The target is YigZ, an IMPACT family member from Bacillota.

Target sequence: MARQESDKTVYTIKRNAQAEIVEKKSRFISFAIKAETEKDALSELFRIKSMYPDATHHTYAYTVNDNGVVYQRYSDDKEPSGTAGLPILDVLRNNNIENTLLVVVRYFGGTLLGTGGLVRAYSQSAKEAIRQSGLARRINCTVYKLDADYSVYEKLKRILEENTILEVVYGEQVSVRFAVEDLKAEEEIGRIYELVNNKCIIKRENNIYLEI

Starting binder: MKLPLLYEFDYNGNRLRPTPIADDGGVVLYLAYPADGEDDEVYIALVYKDGSSELIIVPDEEAAERVIERLLKELA

Predicted complex (target, then binder):
Amino acid sequence: MARQESDKTVYTIKRNAQAEIVEKKSRFISFAIKAETEKDALSELFRIKSMYPDATHHTYAYTVNDNGVVYQRYSDDKEPSGTAGLPILDVLRNNNIENTLLVVVRYFGGTLLGTGGLVRAYSQSAKEAIRQSGLARRINCTVYKLDADYSVYEKLKRILEENTILEVVYGEQVSVRFAVEDLKAEEEIGRIYELVNNKCIIKRENNIYLEI
Amino acid sequence: MKLPLLYEFDYNGNRLRPTPIADDGGVVLYLAYPADGEDDEVYIALVYKDGSSELIIVPDEEAAERVIERLLKELA
């Protein structure tokens, strides 16, 4: 089935977090870590491996959207195939979470969990790290620069504040850089021009992601 | 050899057959396209000897060429 991209909200984590669960005497220590690139994700994975060198397994998954290229990677790290990495990755995929590395380190506790038990434990451990991290919406935005006289700016102040204000410079005119969600950009720019009878200049600059 | 499809592409009447394009003994790189033809997206799959798996979803063929070139340099 082809993915319908226009209607799906994308999330990322609000903060790095960790959690721990114990299942049949095994300790599962999970980490949710922000990653903007695949290099960042792998660097953080290496750091965690160095902190827990004696752990039985260092399983992981990440999803990273790096300027429209989406990297999805997982590893069972010598757990039975499909019992760790894929359950962890599914936590990200099912909740549409991007730019996040999930690592779950395991200390074997002497009691076997079986395949179903492993899948559930890894999924629970990953979910707990996500719960501790919180989620924010990751929104594609277009940055605009608006130039207007002071009286015009005063009329626009409230509508501009409905969006994210990046910079305001007060000179002979007021210059405002602000970000508008891509899906709403045409409508919002039209509303601004209409409100002030086209008495401002708006230039499109660049695209950014915002987390709200 | 049985090729693992990392993400079990949705079989909405379409099956994707990855085509291997590189094998350096430690990584096998596969290329696949959605069969429905509505998207320009390109899928690049990597299967690492250590058991890890990766899927890269690229928005168009131009971007895919850049990603593949980078990956091939890393395999060399």

All structures and binding changes described here come from computational prediction, and none has been measured.

## Variant 1: P59I

With P59I, predicted affinity falls sharply. The binder's P59 sits in the loop after its fifth strand and rests against the target's G68 and V69. With isoleucine, the model finds no reliable docking. Proline restricts the backbone, so it may hold this loop in a shape that isoleucine cannot.

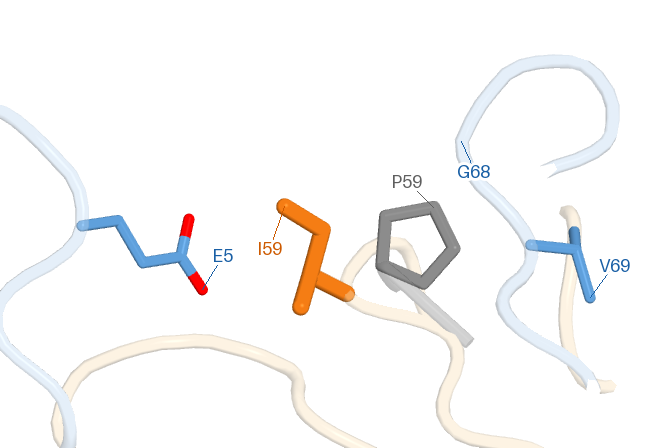
P59I laid onto the earlier pose near target G68 and V69, with the old side chain gray, the new one orange and target residues blue. Each close-up shows one of several predicted models, with close polar atoms joined by dashes; the text follows the consensus of the predictions, so the two can differ.

## Variant 2: Y48F and S53E

Y48F with S53E improves the modelled interface, and this becomes the template. On the binder's fourth strand, F48 lies against target R73 as tyrosine did, so the hydroxyl seems dispensable. On the fifth, E53 keeps serine's backbone hydrogen bond and packing with target Y74, and its longer side chain adds another hydrogen bond there. That bond may help, but the pose also shifts and neither substitution is tested alone.

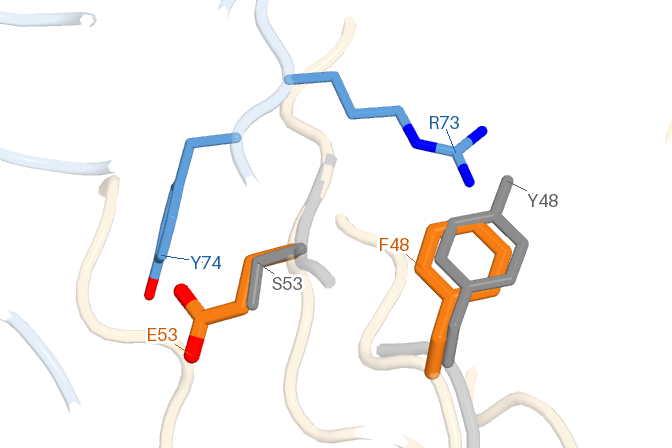
S53E and Y48F beside target R73 and Y74.

## Variant 3: E54D and R70L

The E54D and R70L variant is much less likely to bind, by the model. In the template, E54 packs against target R73 and forms a salt bridge with it, despite the like charge of target E38 nearby. The binder's helical R70 hydrogen-bonds to target Y71. Aspartate has less reach and leucine's side chain cannot hydrogen-bond, so either could explain why no dependable pose emerges.

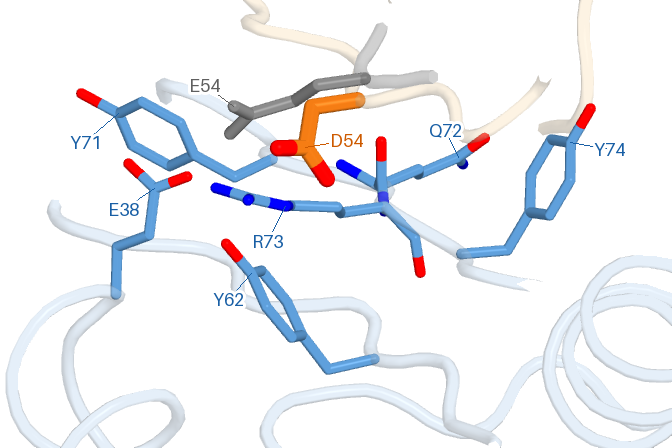
E54D laid onto the earlier pose, near target E38 and R73.

## Variant 4: E54N

E54N alone scores far below the template, and its placement is uncertain. Asparagine is neutral and shorter, removing both the repulsion from target E38 and the salt bridge to target R73. The attraction, or the reach that permits it, apparently matters more than the repulsion.

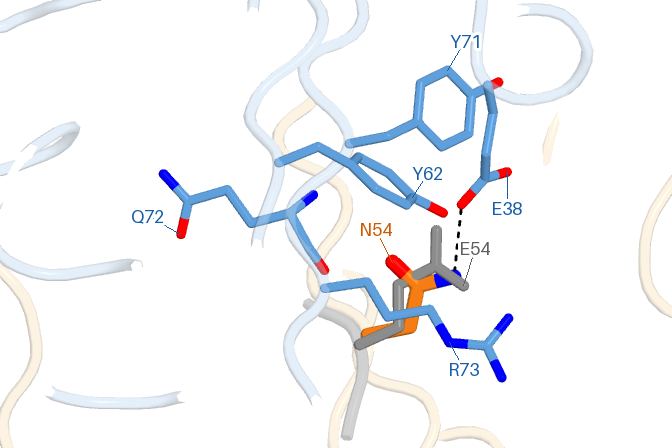
E54N near target E38 and R73.

## Variant 5: I57T

I57T is predicted to bind much more weakly. Threonine, also branched but smaller and polar, keeps this strand position's backbone hydrogen bond to target V70. The pose shifts, however, and the binder's L6 leaves target Y74. The local contacts do not explain so large a drop.

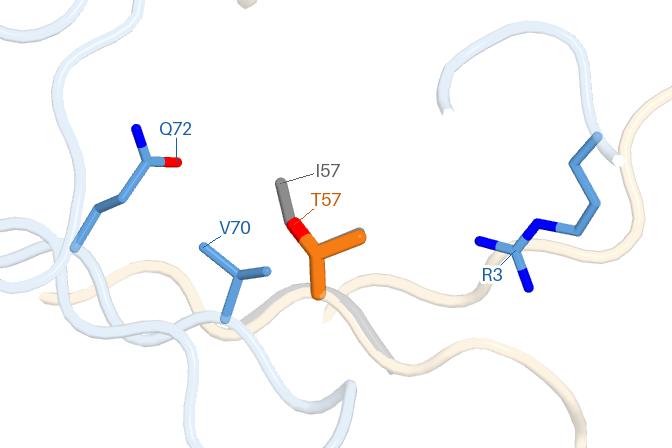
I57T with target R3, V70 and Q72.

## Variant 6: Y11L, E41W and E54T

Combining Y11L, E41W and E54T lowers predicted affinity. Binder position 11 has no stable contact before or after, and loop position 41 loses only a marginal one with target R3. T54 packs against target R73 and hydrogen-bonds to it, and the binder's S52 gains a hydrogen bond to the same arginine. These neutral bonds may only partly replace the salt bridge, though the effects cannot be separated.

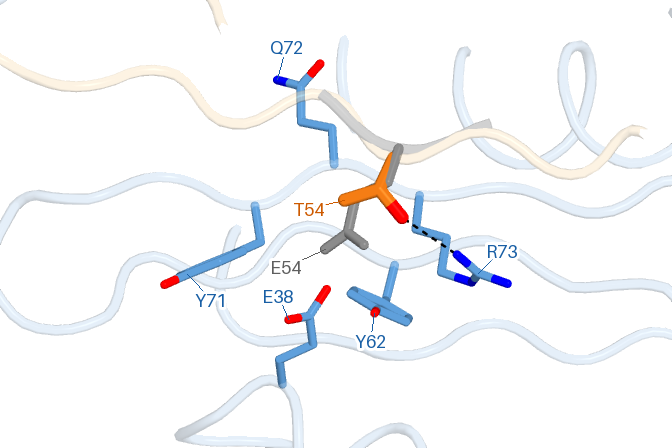
E54T near target E38 and R73.

## Variant 7: N12A, G26E and I57T

N12A, G26E and I57T together score above the template and replace it. Neither binder loop position, 12 or 26, holds a lasting contact before or after, and T57 retains the backbone bond to target V70. In a shifted pose, the binder's V67 takes up packing on target V69 as its V58 lets go, and its L6 again leaves target Y74.

Since I57T alone does badly, one or both loop substitutions evidently change its setting, but the contacts do not show how.

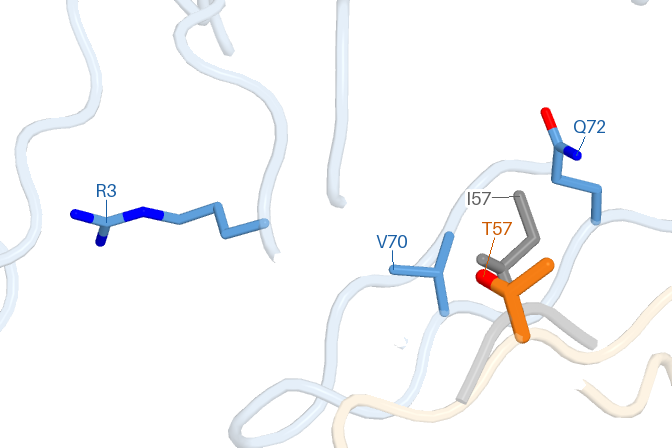
I57T in this variant, with target R3, V70 and Q72.

## Variant 8: E41Q and E54F

The modelled interface deteriorates badly with E41Q and E54F, leaving no trustworthy pose. The binder's E41 only grazes target M1 in the template, so E54F is the likelier cause. An aromatic ring can stack on arginine, but cannot form a salt bridge with target R73.

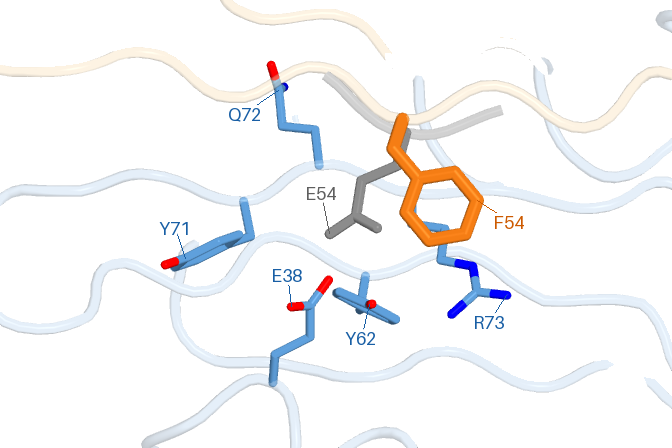
E54F near target E38 and R73.

## Variant 9: E8Y

E8Y leaves predicted affinity about the same and is not carried forward. In a binder loop, E8 forms a salt bridge with target R93 while sitting close to the negative target D90. Tyrosine instead hydrogen-bonds to D90 and packs against R93, while the binder's V67 loses contact with target V69. The gains and losses seem to cancel.

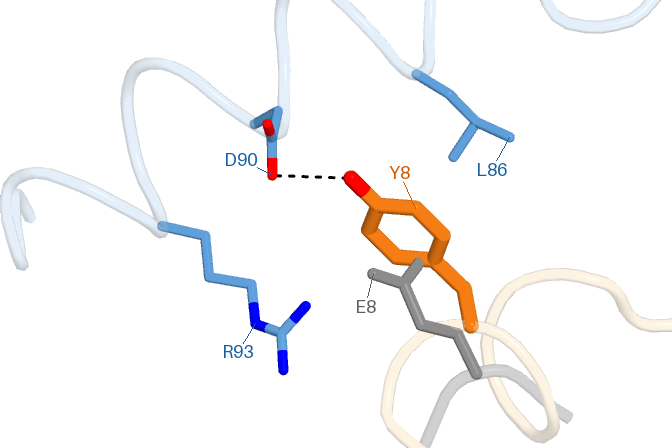
E8Y with target L86, D90 and R93.

## Variant 10: Y11F

Y11F is predicted to bind more tightly and becomes the template. Tyrosine on the binder's first strand has no persistent contact, whereas phenylalanine packs against target Q72, Y74 and L89. Without a hydroxyl that needs water or a bonding partner, the ring can probably settle into this largely nonpolar patch. Leucine made no such contact in variant 6, albeit in a different background.

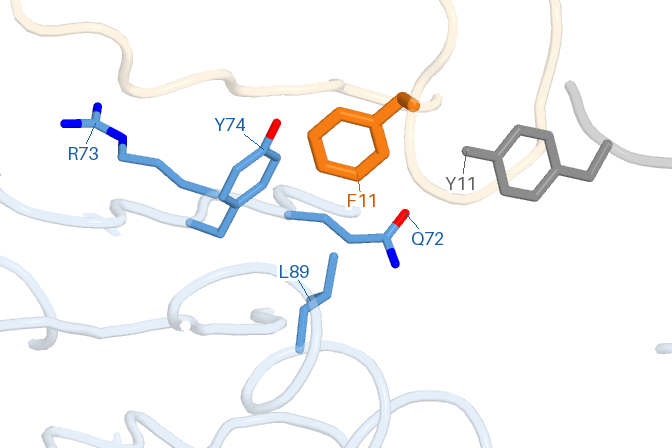
Y11F with target Q72, Y74 and L89, the old binder laid onto the new pose.

## Variant 11: E54V and I56S

Predicted affinity drops steeply for E54V with I56S, and the model cannot settle on a pose. Valine gives up the salt bridge to target R73, while serine removes most of the hydrocarbon that I56 lays against target Y71. Both losses on this binder strand could contribute.

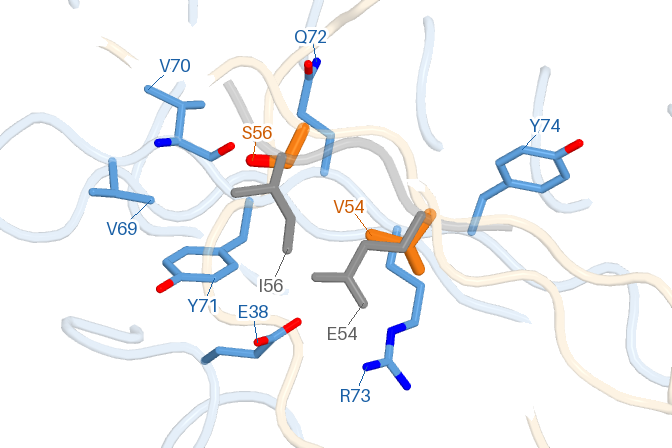
E54V and I56S laid onto the earlier pose, near target Y71 and R73.

## Variant 12: S52L, E53I and E54Y

S52L, E53I and E54Y give a variant that scores far below the template, with no credible docking. In the template, S52 hydrogen-bonds to target S75, E53 to target Y74, and E54 pairs with target R73. More hydrophobic side chains probably suit this run of polar partners poorly.

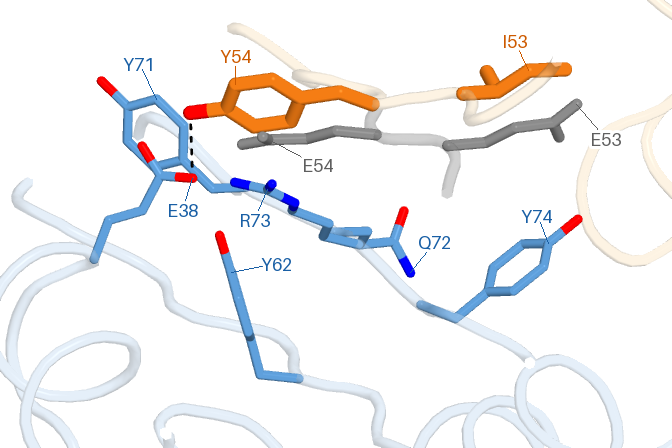
E54Y and E53I near target R73 and Y74.

## Variant 13: S52K and E53D

With S52K and E53D, the binder is far less likely to bind, by the model, and its position is unresolved. Lysine puts a long, charged side chain where a small serine fits against target S75. Aspartate keeps the charge at 53 but may fall short of target Y74. Either could be responsible.

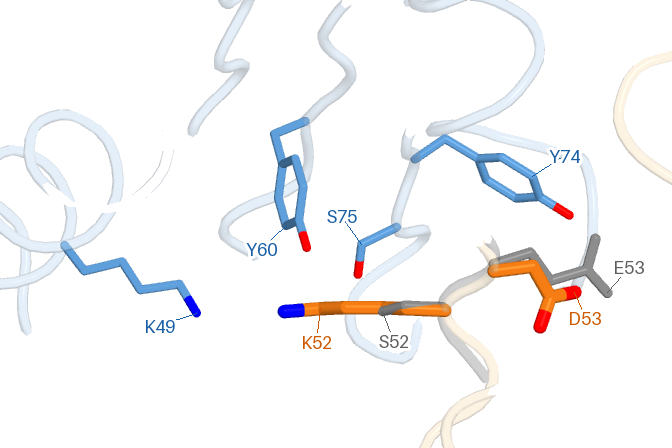
E53D and S52K laid onto the earlier pose, near target Y74 and S75.

## Variant 14: F48K and E53V

F48K with E53V is predicted to bind far more weakly. Lysine replaces a ring packed against target R73 with a like charge beside it, which should repel. V53 keeps the backbone bond and packing with target Y74 but loses the extra hydrogen bond, and the binder's S52 loses its bond to target S75. The strand pairing survives here, which suggests it is insufficient by itself.

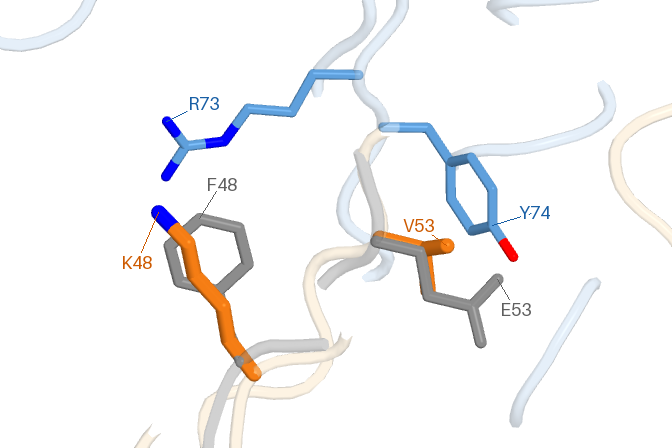
E53V and F48K beside target R73 and Y74.

## Variant 15: E54N and R70K

E54N and R70K make the modelled interface deteriorate markedly. N54 hydrogen-bonds to target E38 and still packs against target R73, but the salt bridge is gone. K70 keeps arginine's charge without its hydrogen bond to target Y71, and the binder's S52 no longer bonds to target S75. E54N was already costly alone, so lysine's share is unclear.

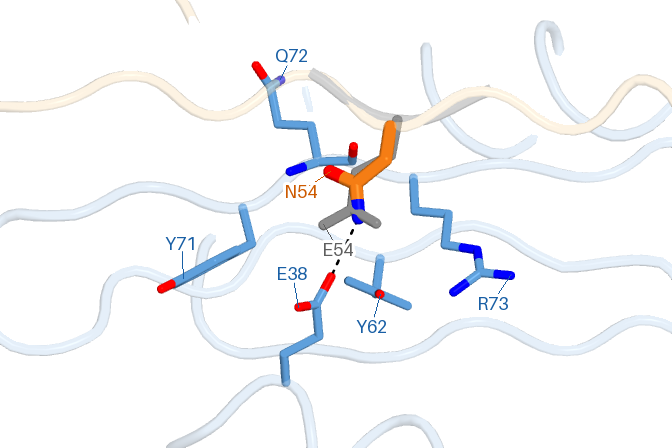
E54N in this variant, near target E38 and R73.

## Variant 16: A12E

A12E causes a large fall in predicted affinity. In the current template, the binder's A12 packs against target R93. Glutamate might be expected to pair with that arginine, yet it makes no stable contact. The pose shifts and the binder's F11 leaves target Q72, Y74 and L89, while its P4 moves onto target L86 and its L5 onto Y74 and L89. A small residue at 12 probably helps F11 stay seated.

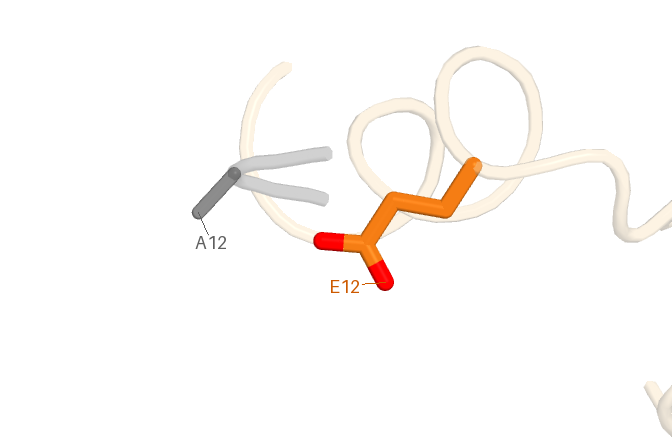
A12E with the old binder laid onto the new pose and no target residue close enough to draw.

## Variant 17: E54W and I56W

The E54W and I56W variant scores well below the template, a large loss with no convincing pose. The salt bridge to target R73 becomes impossible, and a bulky ring replaces the isoleucine against target Y71. Neighbouring tryptophans on one face of the strand may also crowd the interface.

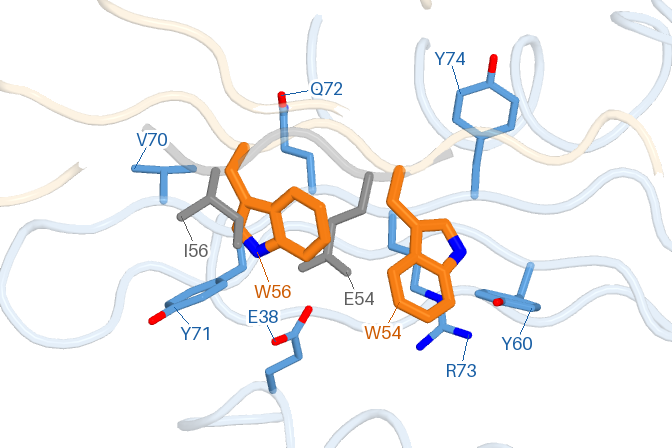
E54W and I56W near target E38, Y71 and R73.

## Variant 18: F48I, E54K and R70E

F48I, E54K and R70E are together predicted to weaken binding greatly, and the docking is indeterminate. Isoleucine removes the ring on target R73, and glutamate replaces the arginine bonded to target Y71. Lysine at 54 could attract target E38 but would repel R73, a plausible cost among several.

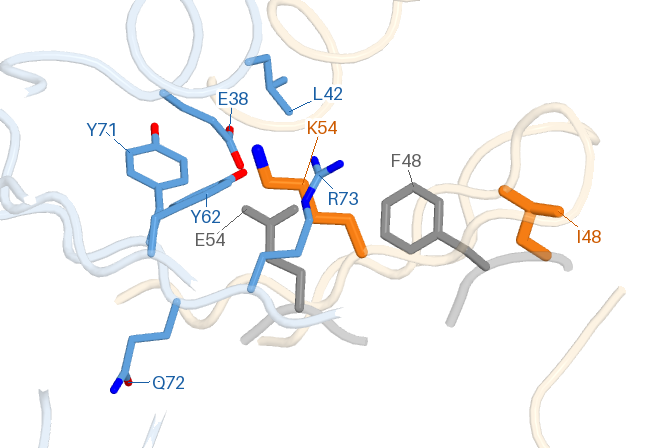
E54K and F48I laid onto the earlier pose, near target E38 and R73.

## What the target wants

The best design is variant 10, carrying Y11F, N12A, G26E, Y48F, S53E and I57T. It has a confidently modelled interface and is predicted to bind much more tightly than the starting binder.

Final binder: MKLPLLYEFDFAGNRLRPTPIADDGEVVLYLAYPADGEDDEVYIALVFKDGSEELITVPDEEAAERVIERLLKELA

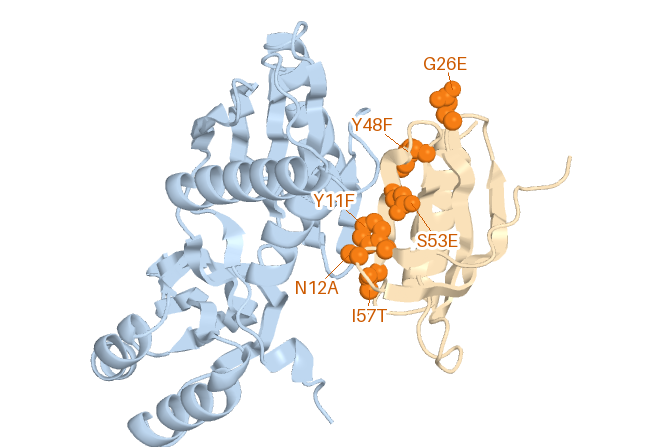
The final complex, target pale blue and binder pale orange, with side chains that differ from the start as orange spheres.

The predictions favor a binder strand whose backbone at 53, 55 and 57 pairs with target Y74, Q72 and V70. Along it, they favor a small polar residue at 52 for target S75, glutamate at 53 for Y74, and a medium-sized hydrophobe at 56 for Y71. Glutamate at 54, paired with target R73, is the most consistent preference: every variant replacing it scores lower, although only asparagine is tested alone.

Around that strand, the model favors binder F48 against target R73, P59 against G68 and V69, and R70 bonded to Y71. Binder F11 covers the patch formed by target Q72, Y74 and L89, with a small A12 beside it. The evidence for 48, 52, 53, 56 and 70 comes only from combined substitutions, and T57 does well only alongside N12A and G26E.

The predictions argue against losing the salt bridge to target R73 or placing positive charge beside that arginine. On the binder, they also discourage isoleucine at 59, glutamate at 12, and bulky replacements along the pairing strand.